The target was the quinol monooxygenase YgiN from Pseudomonadota. Its site comprised a helical stretch, the following loop and a neighboring strand, with hydrophobic side chains lying among charged ones.

Target sequence: MNTSATERFVSLVGTYEIDPLDAAAFARIATASVDQIAGKPGCLYYSASQDLKQANVFHLTEGWATQEALDAHLSSPDFLTMLEQAFTLRIVRRDIYVSESAGRTLLG

The starting design was an 82-residue, three-helix minibinder: MSLSLKFLKRYFEFYEELSELERDNPEFREEVKKHRKKFFKKVKEARKKYPKDRKKLIEFVMLAFNSFVNSLLKLVKEFKKQ

Folding the sequences together gives this model.
Amino acid sequence: MNTSATERFVSLVGTYEIDPLDAAAFARIATASVDQIAGKPGCLYYSASQDLKQANVFHLTEGWATQEALDAHLSSPDFLTMLEQAFTLRIVRRDIYVSESAGRTLLG
Amino acid sequence: MSLSLKFLKRYFEFYEELSELERDNPEFREEVKKHRKKFFKKVKEARKKYPKDRKKLIEFVMLAFNSFVNSLLKLVKEFKKQ
Repeated sequence: MNTSATERFVSLVGTYEIDPLDAAAFARIATASVDQIAGKPGCLYYSASQDLKQANVFHLTEGWATQEALDAHLSSPDFLTMLEQAFTLRIVRRDIYVSESAGRTLLG
Repeated sequence: MSLSLKFLKRYFEFYEELSELERDNPEFREEVKKHRKKFFKKVKEARKKYPKDRKKLIEFVMLAFNSFVNSLLKLVKEFKKQ
């Protein structure tokens, strides 16, 4: 449940276009990342999805309760290993945004 | 912006440069592969050595990662002098 006074969080959204020959390998890395990260302290949500119109495009969406939780994740062995695994692949383009959100409300 | 986010942004920019050199230069690509394999091996060894000591695990992996990044920076610098 979100309330406005204490429910600020950090949102991270990444879109990754991968060389088609490497897309299956990237999908496997992204799948493993969900298994390893979603339960970390302060992780509010962590989702990886494949784009419906371009099978070699992937979207990662993450919510972290605090900047400190996100920072701990970004300096963790799990993240650094997955980052370097992904960097063995041909990443054609990537857009990664971090945002501070005042909160969120569940509608459905 | 946090130090972790500043580092990550700069590292993604470095990856762009690295990726271009690897694409066009097989010898360079093989050297990068060697350094990355060494990093993966050090992480695997650290996990075996510190299965329950998360602080020690993080410390050793961060040292290994910093050493790896420094190796790649040196490799790029030396390659550009050719």

All structures were computed rather than measured, so every effect on binding is a prediction. Each set of changes was made to the incumbent, the best binder so far.

L8V/F40Y was predicted to come out far behind the incumbent. Binder Leu8 had rested against target Leu74 and Phe79, whereas the shorter valine only grazed Phe79. Binder Tyr40 kept target Thr81 and Glu84 but lost Gln85. Thinner packing at either position may have been responsible.

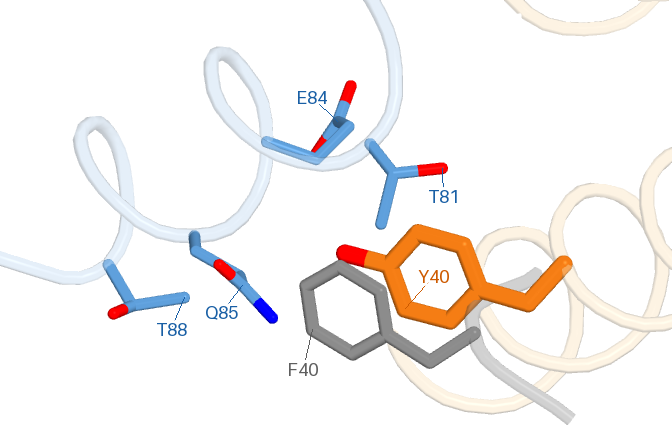
F40Y near target Thr81, Glu84, Gln85 and Thr88, with the old side chain gray, the new one orange and target residues blue. Here and below, any dashes link polar atoms that lie close in one sampled model; the text counts only contacts that most of the models share.

The F12T/E13D change seemed to hurt predicted binding badly, and the binder could not be placed reliably. Its Phe12 had packed against target Leu83, Phe87, Arg94 and Ile96, while its Glu13 only brushed Arg94. Losing the ring was the likelier cause, though it was not isolated.

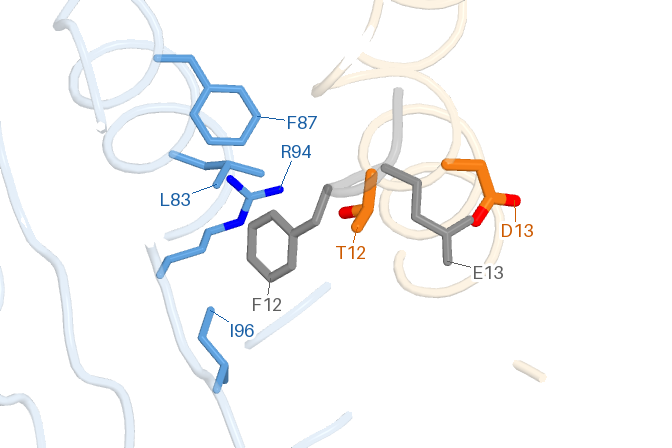
F12T/E13D overlaid on the earlier pose, with target Leu83, Phe87, Arg94 and Ile96.

For F12E/M62V, modeled affinity declined steeply, and no dependable pose emerged. Binder Glu12 would have brought a charge into a largely hydrophobic patch, plausibly costing more than nearby target Arg94 could repay. The contact of binder Met62 with target Ser75 may also have suffered.

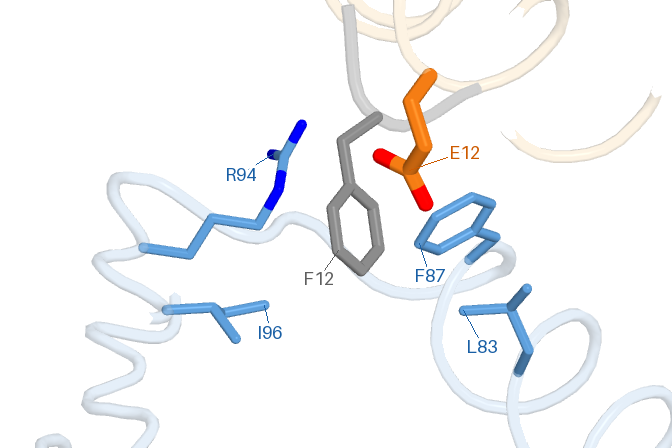
F12E overlaid on the earlier pose, with target Leu83, Phe87, Arg94 and Ile96.

Evaluated S2H/R54I; the computed verdict was strongly detrimental. Binder Ser2 had hydrogen-bonded to target Gln67 and Asp71, but histidine merely leaned on Gln67. Binder Ile54 lost the arginine's faint contact with target Ser76 and Asp78. A new hydrogen bond from binder Ser4 to target Asp71 apparently did not compensate.

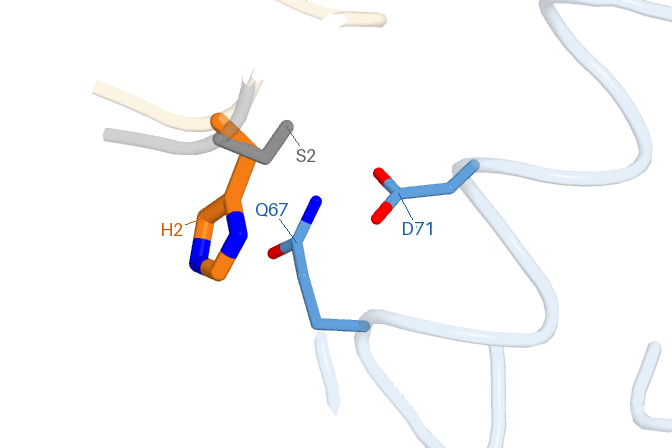
S2H beside target Gln67 and Asp71.

The F12V/F65L variant's predicted affinity was much lower than the incumbent's, and its placement was uncertain. Binder Phe65 had lain against target Leu80 and Glu84. Both replacements were hydrophobic but smaller, suggesting that at least one position needed the reach or flat face of a ring.

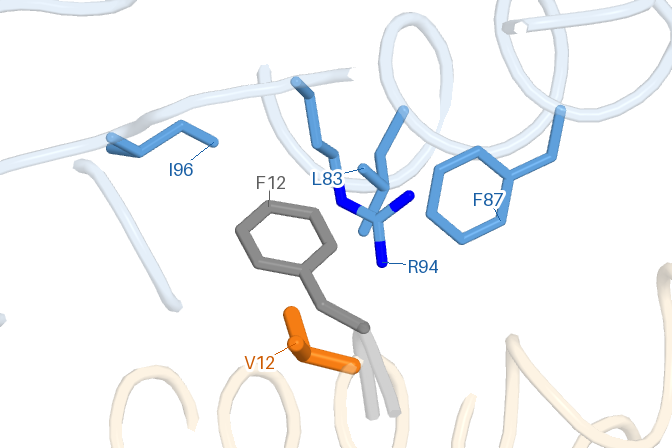
F12V overlaid on the earlier pose, with target Leu83, Phe87, Arg94 and Ile96.

Binding was modeled for L5T/M62Q, which hurt it greatly. Binder Leu5 had packed against target Leu74 and Val98, which threonine scarcely reached, and binder Gln62 only skimmed target Ser75 and Leu80. Polar side chains probably covered these surfaces less well than the hydrophobic originals.

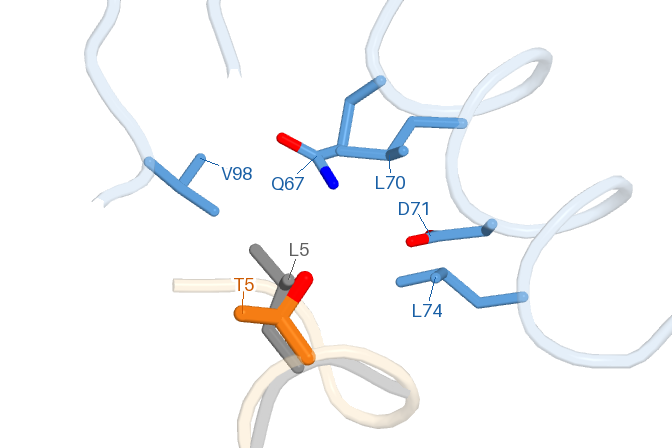
L5T among target Gln67, Leu70, Asp71, Leu74 and Val98.

L8K/F39M was expected to trail the incumbent by a wide margin, and gave no trustworthy pose. Binder Lys8 would have faced target Leu74 and Phe79, poor neighbors for a charge. Binder Met39 also lacked the ring that had met target Leu80 and Glu84.

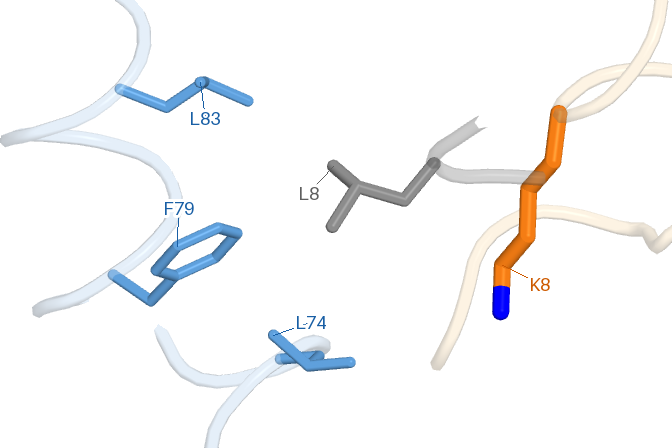
L8K overlaid on the earlier pose, with target Leu74, Phe79 and Leu83.

The E16L/R47N change appeared to weaken computed binding severely. It removed the salt bridges from binder Glu16 to target Arg94 and from binder Arg47 to target Asp78. The leucine hardly reached target Ile91 and Val92, while the asparagine settled on Pro77. The pose shifted, and binder Tyr11 lost its packing against target Leu83 and Glu84, so the cost may have extended beyond charge pairing.

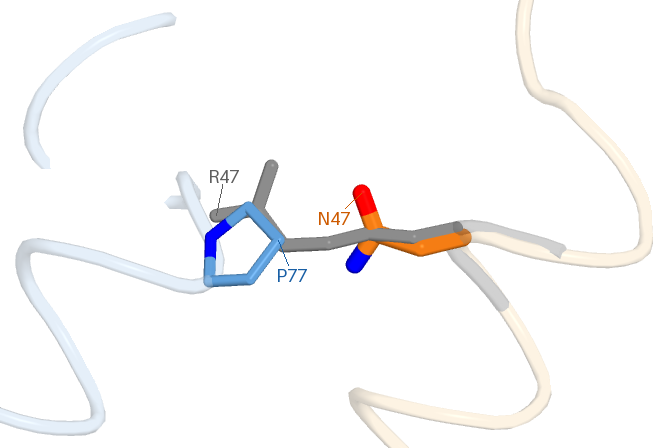
R47N near target Pro77, with the old binder overlaid on the new pose.

For M62A/F68Y, predicted affinity improved. Binder Tyr68 kept the ring's packing against target Glu84 and added a hydrogen bond, as suits a hydroxyl beside a carboxylate. Binder Ala62 gave up target Ser75, and binder Tyr15 moved a hydrogen bond from the backbone of target Leu89 to that of Phe87. The new hydroxyl was a plausible explanation, but neither change was tried alone. Both were carried forward in the new incumbent.

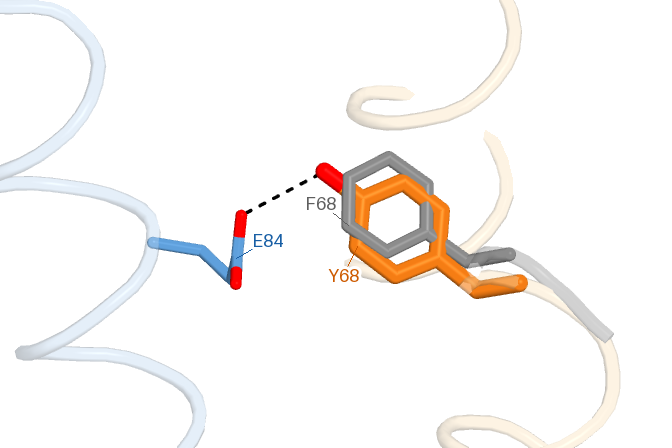
F68Y beside target Glu84.

Assessed F39H/I58H; the predicted effect was highly detrimental, with no reliable pose. Binder Phe39 had covered target Leu80 and Glu84, and binder Ile58 had sat on target Pro77. The more polar histidines probably replaced that packing poorly.

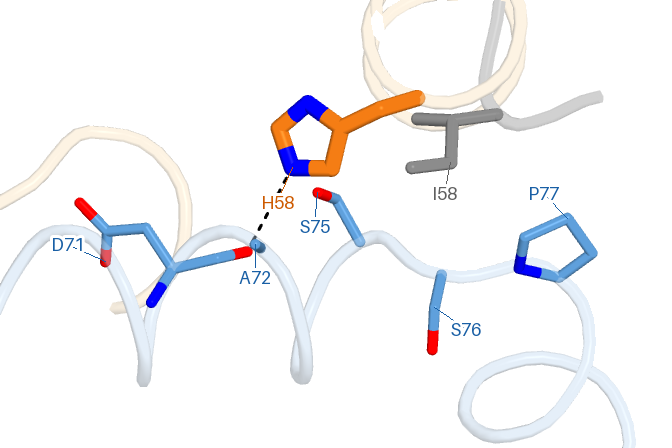
I58H near target Asp71, Ala72, Ser75, Ser76 and Pro77.

The L5M/F39H variant's modeled affinity seemed lower than the incumbent's. Binder Met5 held target Val98 but lost Leu74, and binder His39 only grazed target Leu80. The pose moved, and the salt bridge from binder Glu16 to target Arg94 disappeared. Looser packing at either changed position could have contributed.

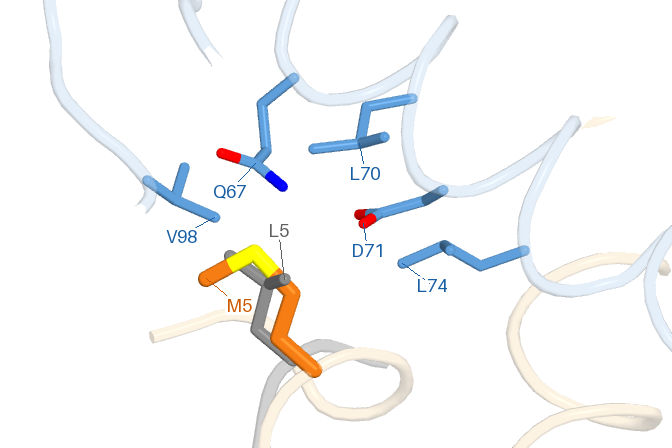
L5M among target Gln67, Leu70, Asp71, Leu74 and Val98.

Binding was computed for L8Y/V43L, which harmed it substantially. Binder Tyr8 kept target Leu74 and Phe79 and hydrogen-bonded to the Leu74 backbone, while binder Leu43 reached target Pro77, Leu80 and Thr81. However, binder Leu5 lost target Leu74, binder Tyr11 lost target Leu83, and binder Arg47 lost its salt bridge. The larger side chains may have gained contacts at their neighbors' expense.

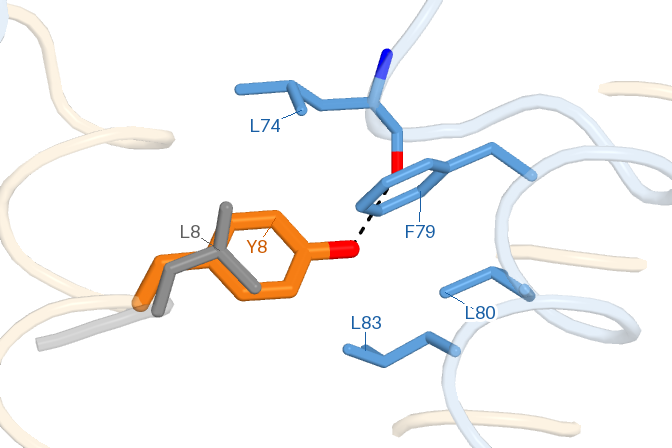
L8Y among target Leu74, Phe79, Leu80 and Leu83.

K80E/Q82R was predicted to come out ahead of the incumbent. Neither of these C-terminal binder positions touched the target steadily, before or after, yet the pose shifted. Binder Leu8 gained target Leu83, and binder Tyr15 gained hydrogen bonds to the backbone of target Ala86 and Leu89. Binder Tyr11 lost its hydrogen bond to target Glu84, binder Phe12 left target Phe87, and binder Glu16 lost its salt bridge. The contacts offered no direct explanation for the gain. This design became the incumbent.

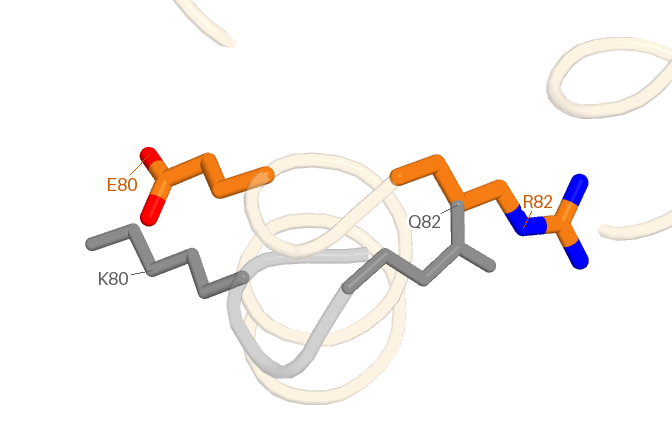
K80E/Q82R, with no target residue close enough to be drawn.

The Y11M/I58H change seemed to hurt modeled binding heavily. Binder Tyr11 had spanned target Leu83 and Phe87, whereas methionine only brushed Phe87. Binder position 58 moved from target Asp71 and Ala72 to Ser76 and Pro77. In the altered pose, binder Tyr15 lost its hydrogen bonds to target Ala86 and Phe87, possibly compounding the lost ring packing.

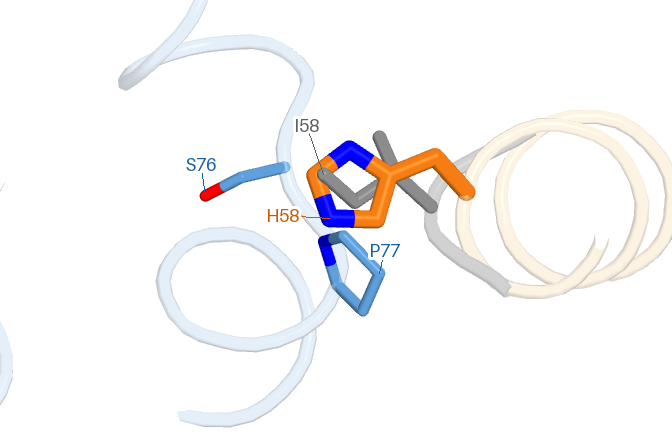
I58H near target Ser76 and Pro77, with the old binder overlaid on the new pose.

For Y15F/E22M, computed affinity fell sharply. Binder Phe15 still lay against target Phe87, Ile91 and Arg94, but had no hydroxyl to bond with the backbone of Ala86, Phe87 and Leu89. That loss probably mattered, although binder Met22 also gave up most of the glutamate's packing against target Phe87 and Thr88.

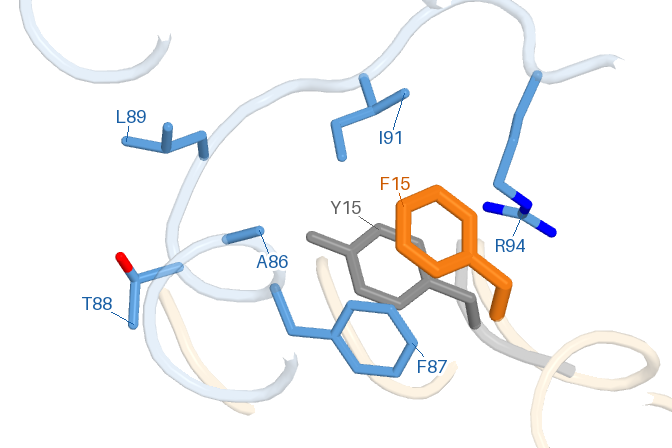
Y15F among target Ala86, Phe87, Thr88, Leu89, Ile91 and Arg94.

Evaluated L18I/F39H; the modeled verdict was severely detrimental, and the pose was unresolved. Binder Leu18 had met target Phe87, and binder Phe39 had met target Leu80. Isoleucine's different branching or histidine's polarity may have disturbed that fit. Every design containing F39H had fared worse, though always with another change present.

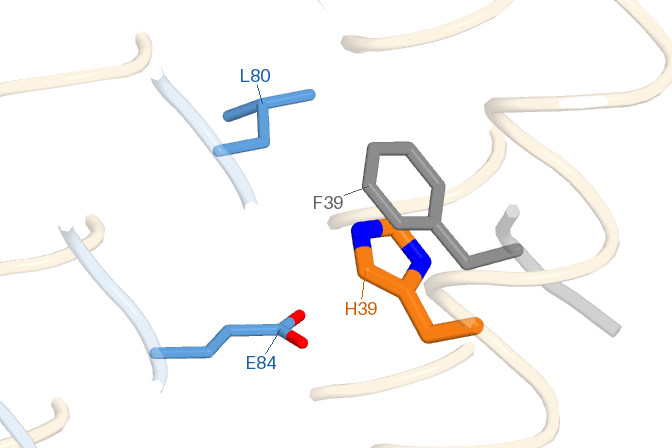
F39H beside target Leu80 and Glu84.

The F12Y/Y15W variant's expected affinity was far below the incumbent's. In a shifted pose, binder Tyr12 added packing against target Leu83 and Phe87. Binder Trp15 kept the tyrosine's packing partners but lost its hydrogen bonds to the target backbone, and binder Leu18 and Ser19 lost contacts with target Phe87. As with Y15F, a ring alone seemed insufficient.

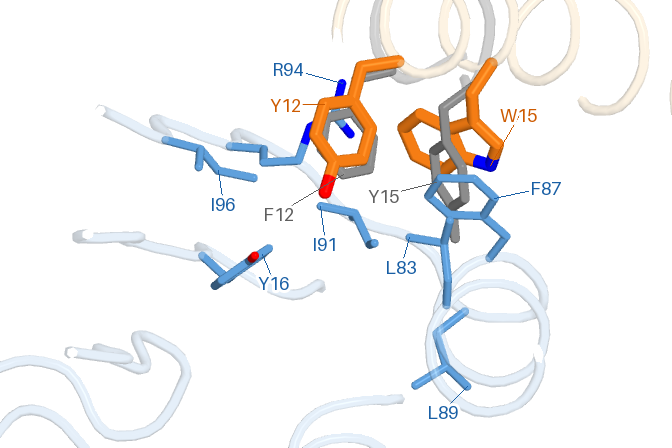
F12Y/Y15W among target Tyr16, Leu83, Phe87, Leu89, Ile91, Arg94 and Ile96.

The best design carried M62A/F68Y/K80E/Q82R, had a confidently modeled interface and was predicted to bind better than the start: MSLSLKFLKRYFEFYEELSELERDNPEFREEVKKHRKKFFKKVKEARKKYPKDRKKLIEFVALAFNSYVNSLLKLVKEFEKR

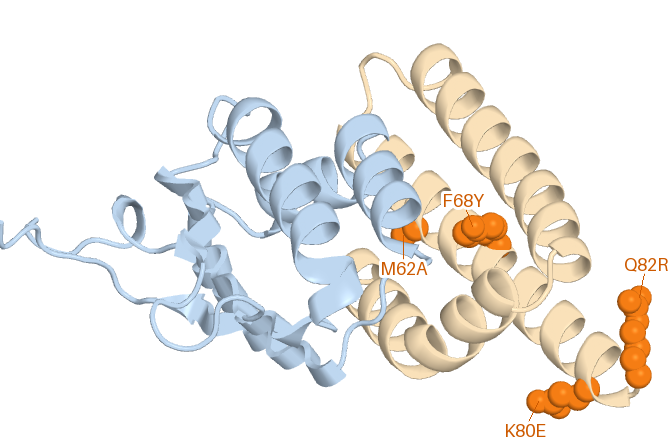
The final complex, with the target pale blue, the binder pale orange and side chains that differ from the start as orange spheres.

The predictions favored a closely fitted hydrophobic face on the binder's first helix. Leucines at binder positions 5 and 8 covered the region around target Leu74, while binder Tyr11 and Phe12 laid rings across target Leu83, Phe87, Arg94 and Ile96. Binder position 15 appeared to need tyrosine, whose ring packed while its hydroxyl bonded to the target backbone. From the other helices, binder Phe39, Phe40 and Phe65 gathered around target Leu80.

Among polar contacts, the preferred design kept binder Ser2 bonded to target Gln67 and Asp71, and binder Arg36, which was never varied, paired with target Glu84. M62A/F68Y and K80E/Q82R were supported only as pairs, and none of those residues was among the final interface contacts.

The predictions argued against shrinking the hydrophobic anchors, making them polar or charged, removing the hydroxyl of binder Tyr15, or adding bulk that unsettled neighboring contacts. Because every change came with a partner, these preferences for individual positions remained inferences.